Side-chain replacements in a minibinder against a DUF4258 domain-containing protein

The target is a DUF4258 domain-containing protein from Alphaproteobacteria.

Target sequence: MAMPFSLHLPARPIILIGVMTEKPEQKPKVISFGRSARECAEVIRSLAKESRNVFFSEHACERMEERGIMDTEALGVLRLGHIEGEPRQGEEPGEIVVKMVFAKKRERAIGVVTVILKGREKLLVSTVEWEDER

Starting binder: MTEEQRKYYEKMVEVASGNVRLEILIALLEKLIEEGDREKVKRVVSLNLKGMDLEKFTPEQLEAIKKFVEAFA

Here is the predicted structure of the unmutated complex.
């Protein structure tokens, strides 16, 4: 019986804050991936402080070129922006998709859709858009 | 894609092991290389290299990136 405690403890998945008013399936609270919108925005802002943590997909690069949006502007949105909408599951387990929006004084607002990659140490920008052209 | 471009892409893949940033770049390029779109490859590499901390790359990794980029010149 080596390590009986780690093996005998039931894995309490994401329902650790178990405030579930009902059955786990609504458990949701945890936004099943352990992240509230505020928490995701804070993760994004923190990671984006280091540009080496931010990658751009080909789609994002194409949109930035077409729309004349610079990488520094997209980084600014990630660093200073606010979440729009709710975080959602990305294409791979553990990925969270979030949209951030920001506008400098007297400038058009920019939206950046980014993925928090598995491991939560890198961001992949999936698209960039002017908010007044949606 | 030319044979030279493929050669240097494969070299990057070979030397990337353990370098998450280079591995992510390679994954971003995989489909573009198959499509052979030089300008898209150059754009993706250029934009994403600006965010990399190249001091953390080995000389072999840096040389592989350089040769790959030059093959698309």
């Amino acid at each position: 019986m080596a390590m009986p405690f780690s093996l005998h403890l039931p894995a309490r998945p994401i329902i650790l804050i178990g405030v579930m008013t009902e059955k786990p399936e609504q458990k949701p609270k945890v936004i099943s991936f352990g992240r509230s919108a505020r928490e995701c925005a804070e993760v994004i802002r923190s990671l984006a402080k280091e540009s080496r943590n931010v990658f751009f997909s080909e789609h994002a690069c194409e949109r930035m070129e077409e729309r004349g949006i610079m990488d520094t502007e997209a980084l600014g949105v990630l660093r200073l922006g606010h979440i729009e909408g709710e975080p959602r599951q990305g294409e791979e387990p553990g990925e969270i998709v979030v949209k951030m929006v920001f506008a400098k004084k007297r400038e058009r607002a920019i939206g950046v859709v980014t993925v928090i990659l598995k491991g939560r140490e890198k961001l992949l920008v999936s698209t960039v858009e002017w908010e007044d052209e949606r | 894609m030319t044979e030279e471009q493929r050669k240097y892409y494969e070299k990057m893949v070979e030397v990337a092991s353990g370098n998450v940033r280079l591995e992510i770049l390679i994954a971003l390029l995989e489909k573009l290389i198959e499509e052979g779109d030089r300008e898209k490859v150059k754009r993706v590499v250029s934009l994403n290299l600006k965010g990399m901390d190249l001091e953390k790359f080995t000389p072999e990794q840096l040389e592989a990136i350089k040769k790959f980029v030059e093959a698309f010149a």

All structures and binding effects described here are computational predictions, not experimental measurements.

1. The first replacement is N to S at position 48, in binder helix 3. N48 rests against target F55 and F56 and hydrogen bonds to the F56 backbone. Predicted affinity decreases, and the variant has no reliable pose. Serine is probably too short to keep both the packing and the hydrogen bond. N48 stays.

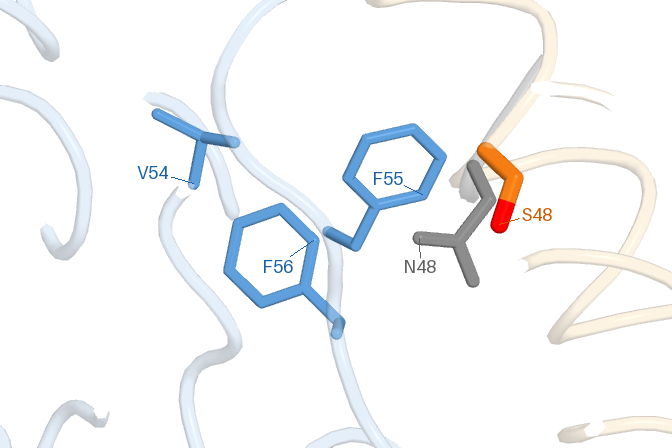
N to S at 48, overlaid on the earlier pose near target V54, F55 and F56, with the old side chain gray, the new one orange and target residues blue. Throughout, dashed lines are the polar contacts of just the one model drawn; only those that persist from model to model count as bonds in the text.

2. In helix 4, Q to E at position 61 changes a residue with no steady hold on the target. Predicted affinity increases greatly. E61 makes no steady contact either, but binder G51 gains a backbone hydrogen bond to target S51, and binder K50 settles against D71. Binder R21 moves away from the like-charged K122, although binder K56 approaches R52 and binder L28 leaves F55. These indirect changes do not clearly explain the gain. The variant becomes the working design.

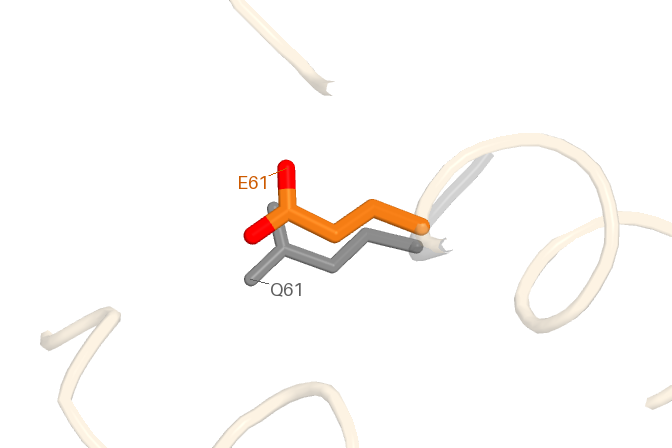
Q to E at 61, with the binders superimposed and no target residue near enough to draw.

3. V44, in helix 3, lies against target E58, and this trial makes V to I at position 44. The variant is far less likely to bind, by the model, and no dependable pose emerges. The difference is a single methylene, which suggests very little spare room here. Valine is kept.

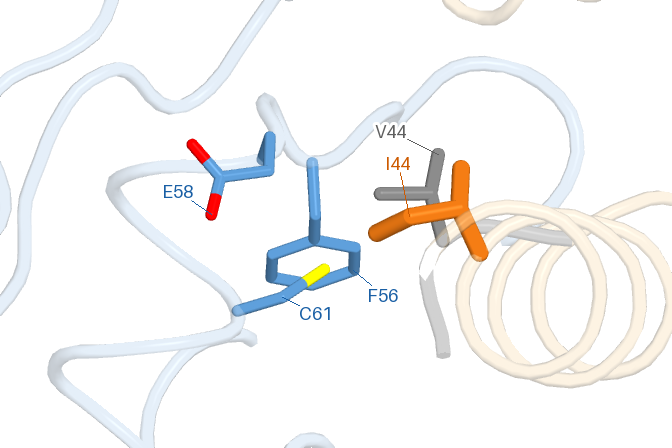
V to I at 44, overlaid on the earlier pose near target F56, E58 and C61.

4. At the binder's N-terminus, M to Y at position 1 replaces a residue that only grazes target L7. There is a large decrease in predicted affinity. Y1 finds no steady partner, binder V20 loses target K122, and binder R43 adds packing with E65. These small changes hardly account for the loss, and M1 remains.

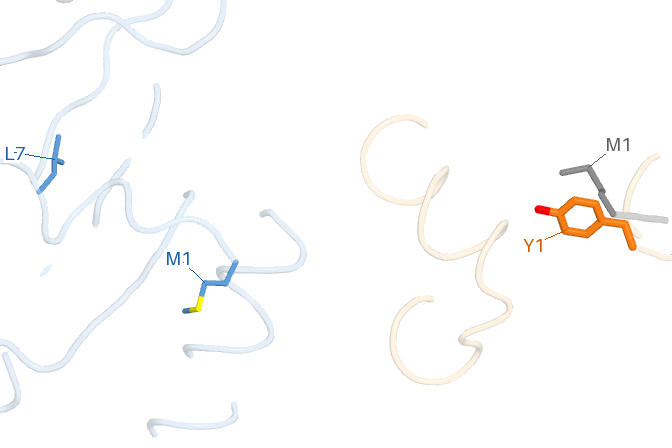
M to Y at 1, with target M1 and L7.

5. Two replacements come together: V to D at position 13 in helix 1, and L to Y at position 28 in helix 2. V13 has no steady target contact, while L28 sits against target L124. Predicted affinity decreases sharply, leaving no trustworthy pose. Tyrosine may crowd the interface, or aspartate may destabilize its helix, but the effects cannot be separated. Neither is kept.

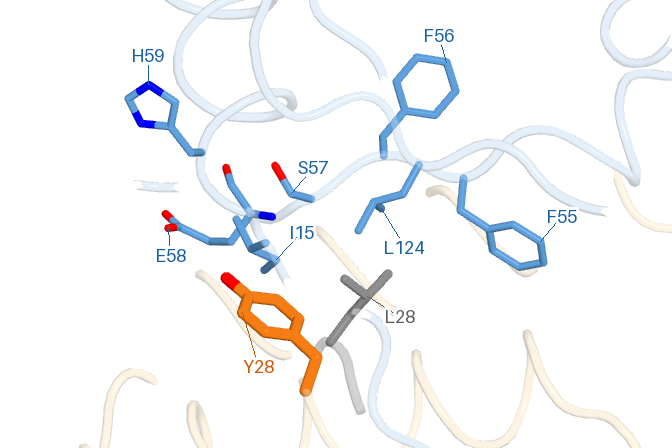
L to Y at 28, overlaid on the earlier pose near target F55, S57 and L124.

6. G to E at position 51 adds a side chain at the end of helix 3, where the binder backbone hydrogen bonds to target S51 and R52. By the model, this variant is less likely to bind. The pose shifts, both bonds disappear, and E51 lies near the like-charged target D71. A side chain probably obstructs the close backbone approach, with repulsion a possible added cost. G51 stays.

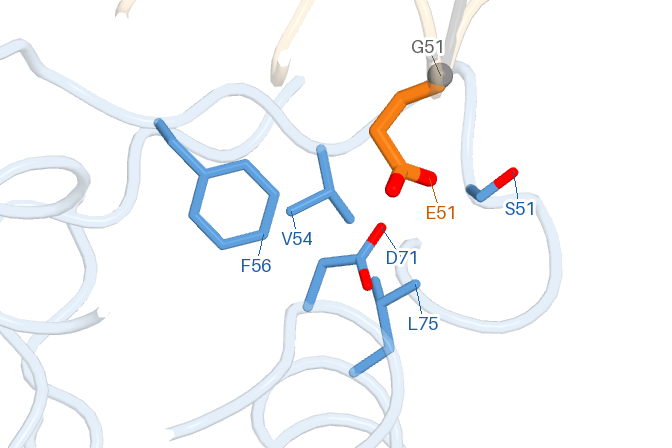
G to E at 51, with target S51, F56 and D71.

7. E30, in helix 2, brushes target L9 and R12. With E to Q at position 30, predicted affinity is essentially unchanged. The pose moves, and Q30 lightly touches target F5 instead. Such glancing contacts seem to contribute little, and the working design keeps E30.

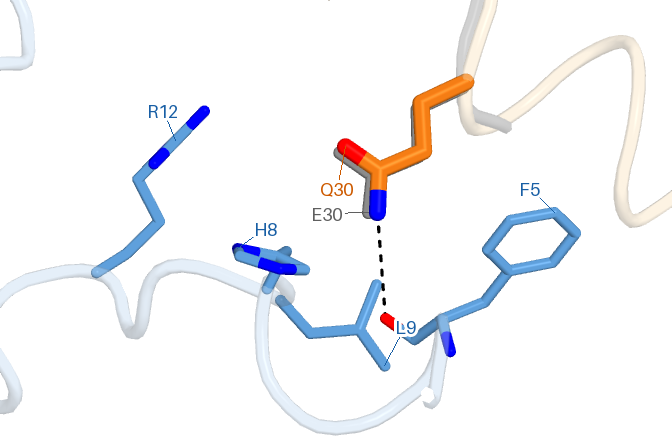
E to Q at 30, with target F5, L9 and R12.

8. This trial pairs V to A at position 13, which has no steady target contact, with G to R at position 51, whose backbone bonds to target S51 and R52. Predicted affinity decreases. A13 gains no partner. In a shifted pose, R51 meets target S51 and F56 and forms a salt bridge with D71, while binder D53 pairs with R52. However, both backbone bonds are lost, as is the packing of binder K50 on D71. A13 may contribute, but losses with either charge at 51 suggest that glycine's small size matters most. Both replacements are dropped.

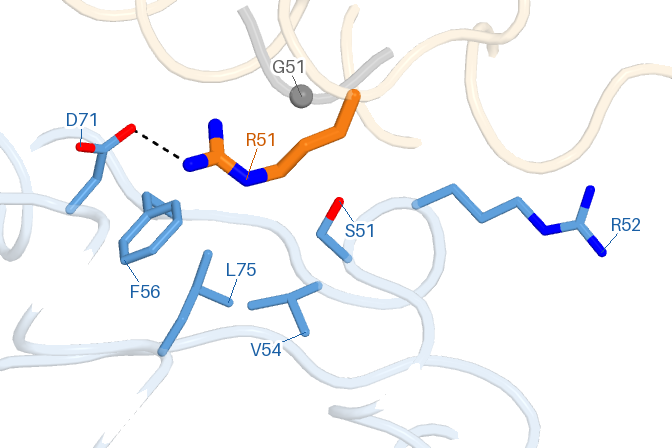
G to R at 51, with target S51, R52, F56 and D71.

9. L to V at position 28 shortens the helix 2 side chain that reaches target L124. The model finds the variant less likely to bind. V28 contacts target S57 instead. In helix 3, V44 gains target C61, but K40 and R43 lose their packing with E58 and C61, respectively. Leucine probably fits this nonpolar patch better, and it is retained.

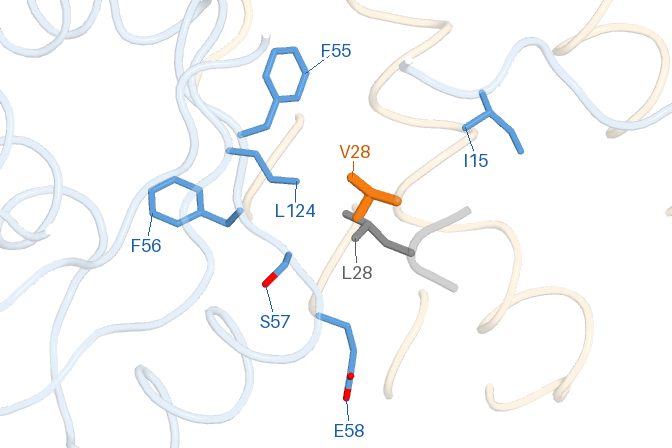
L to V at 28, with target F55, S57 and L124.

10. R6, in helix 1, leans on target M3, and R to E at position 6 reverses its charge. Predicted affinity decreases steeply, and the binder cannot be placed with confidence. One contact near the target's N-terminus explains this poorly, so arginine may also support the binder's own fold. R6 stays.

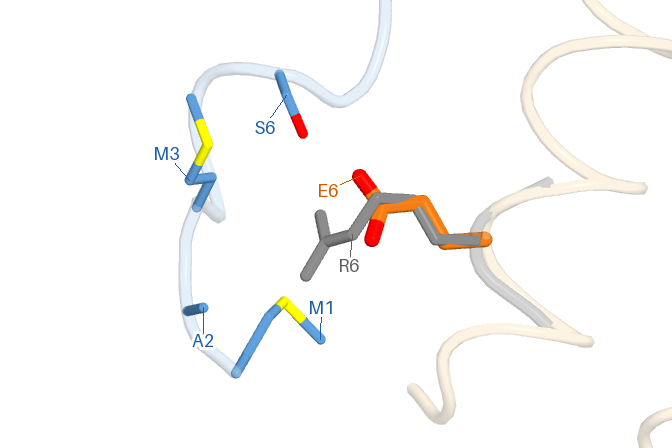
R to E at 6, overlaid on the earlier pose near target M1, A2, M3 and S6.

11. The replacement is R to I at position 21, in helix 2, where arginine touches target F55 and sits near the positive R52. Predicted affinity increases. I21 keeps the F55 contact, and in a shifted pose binder L28 regains F55, while binder V20 and K50 lose packing with target K122 and D71. Relief of charge repulsion is the likely reason for the gain. This becomes the working design.

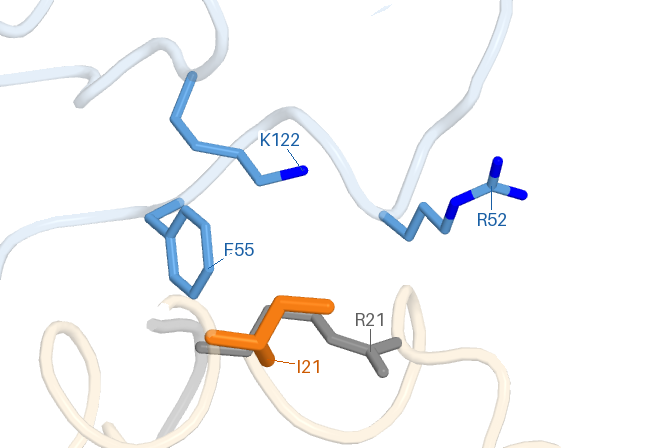
R to I at 21, with target R52, F55 and K122.

12. I to E at position 21 comes with K to R at position 42, in helix 3. I21 rests on target F55, and K42 has no steady target contact. The pair is more likely to bind, by the model. E21 still touches F55 and forms salt bridges with target R52 and K122, while R42 gains no partner. The pose adjusts, bringing binder V20 against K122 and binder N48 against F55. An acid between two basic residues is a plausible explanation, though neither replacement is tested alone. Both enter the working design.

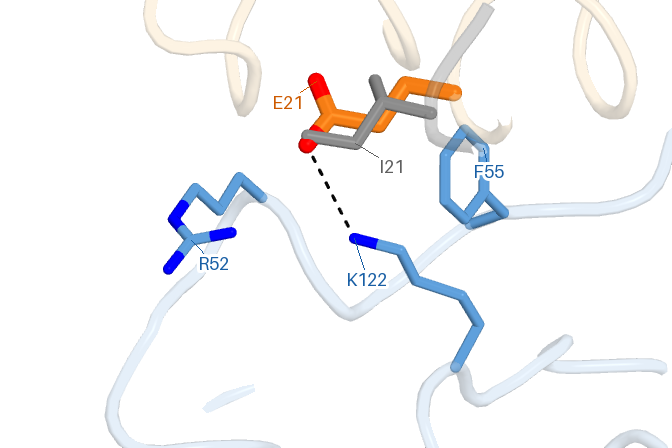
I to E at 21, with target R52, F55 and K122.

13. R43, in helix 3, lies along target C61 and forms a salt bridge with E65. After R to E at position 43, predicted affinity decreases markedly. The pose shifts, the C61 contact goes, and E43 faces E65 with the same charge. Turning attraction into repulsion beside this acidic target helix probably causes the loss. Arginine remains.

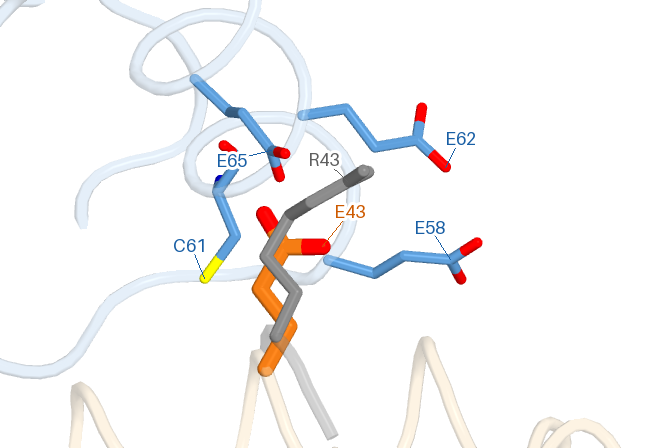
R to E at 43, with target E58, C61, E62 and E65.

14. E to Y at position 21 replaces the acid that bridges target R52 and K122 and touches F55. The model makes this variant much less likely to bind. Y21 keeps only F55. In the altered pose, binder M52 meets target R52, but binder N48 loses F55 and binder G51 loses its backbone bond to R52. The missing salt bridges probably matter, and the ring's bulk may also displace neighboring contacts. E21 is kept.

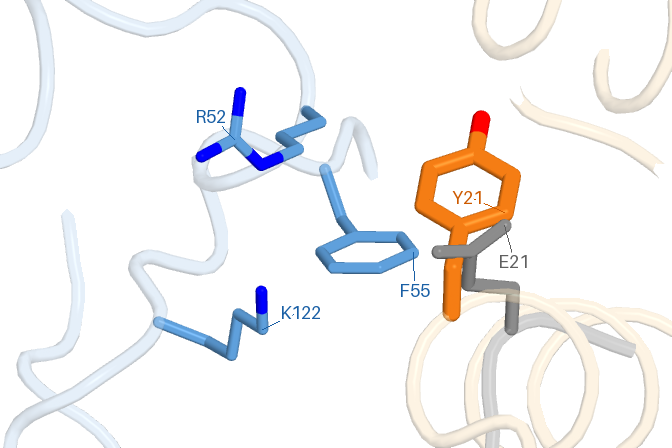
E to Y at 21, with target R52, F55 and K122.

15. In helix 3, K to R at position 40 changes a residue lying against target E58. Predicted affinity holds about level. R40 keeps that contact and adds salt bridges with target E58 and E62. Competition from water may leave these pairs with little net value. The working design keeps K40.

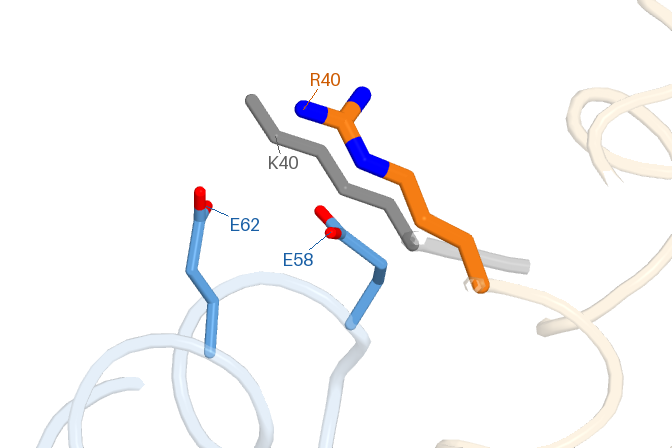
K to R at 40, with target E58 and E62.

16. Helix 2 receives E to D at position 23 and I to M at position 24. E23 has no steady target contact, while I24 nestles against target F55 and K122. The variant is about as likely to bind as the working design, by the model. D23 gains no partner, M24 keeps F55 but trades K122 for L117, and binder K56 moves away from target R52. One nonpolar contact seems to substitute for another, although opposing effects could cancel. Neither replacement is adopted.

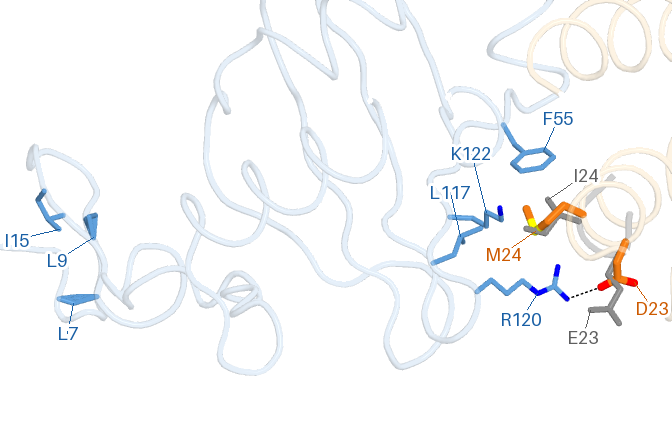
I to M at 24 and E to D at 23, with target F55, L117 and K122 among the residues drawn.

17. V to T at position 13 puts a hydroxyl on a helix 1 residue with no steady target contact. Little changes in predicted affinity. The pose shifts, but T13 also lacks a steady partner, which may explain why a similarly shaped side chain is tolerated. V13 stays.

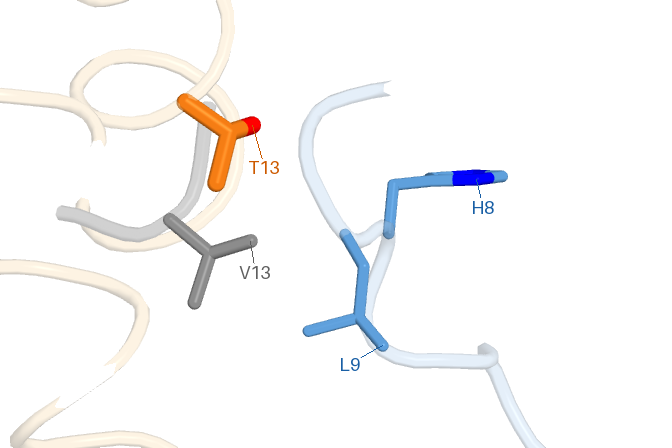
V to T at 13, with target H8 and L9.

18. N to I at position 48 replaces the helix 3 amide that sits against target F55 and F56 and bonds to the F56 backbone. Predicted affinity decreases greatly, with no credible pose. Isoleucine cannot make that hydrogen bond, and its branching may fit poorly. Together with the serine result, this suggests that the site needs both asparagine's reach and its polarity. N48 is retained.

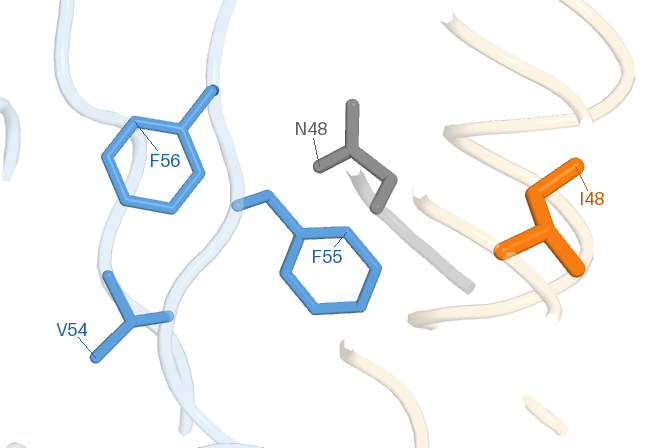
N to I at 48, overlaid on the earlier pose near target V54, F55 and F56.

The best design is the one from trial 12. It carries R to E at position 21, K to R at position 42 and Q to E at position 61. Its modelled interface is confident, and it is predicted to be far more likely to bind than the starting binder.

Final binder: MTEEQRKYYEKMVEVASGNVELEILIALLEKLIEEGDREKVRRVVSLNLKGMDLEKFTPEELEAIKKFVEAFA

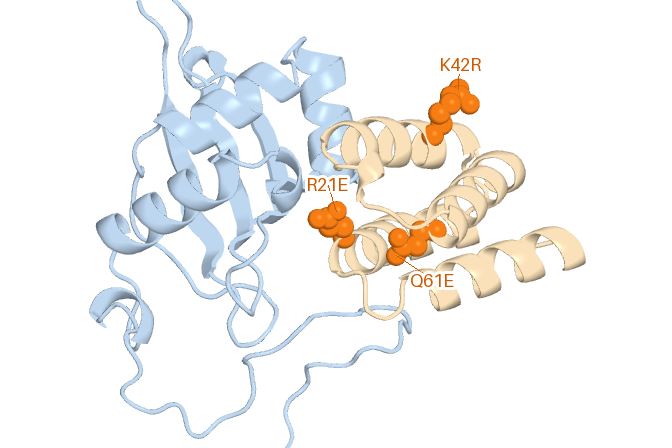
The final complex, with the target pale blue, the binder pale orange and side chains that differ from the start as orange spheres.

The predictions favor a binder whose helices 2 and 3 fit closely around target F55 and F56. They favor asparagine at binder position 48 for the F56 backbone, glycine at 51 for close approach to target S51 and R52, leucine at 28 for F55 and L124, and valine at 44 beside E58. Binder I24 and L47 supply further nonpolar packing, though 24 appears to accept methionine and 47 is untested.

For charge, the model prefers glutamate at binder position 21, between target R52 and K122, and arginine at 43, opposite E65. Lysine or arginine serves at 40, and the untested binder K50 pairs with target D71. Binder E61, M1 and R6 are also favored, for reasons the contacts leave unclear. The predictions argue against like charges across the interface, tyrosine at 21, side chains at 51 and even small size changes at 28 or 44, and they do not reward every added salt bridge.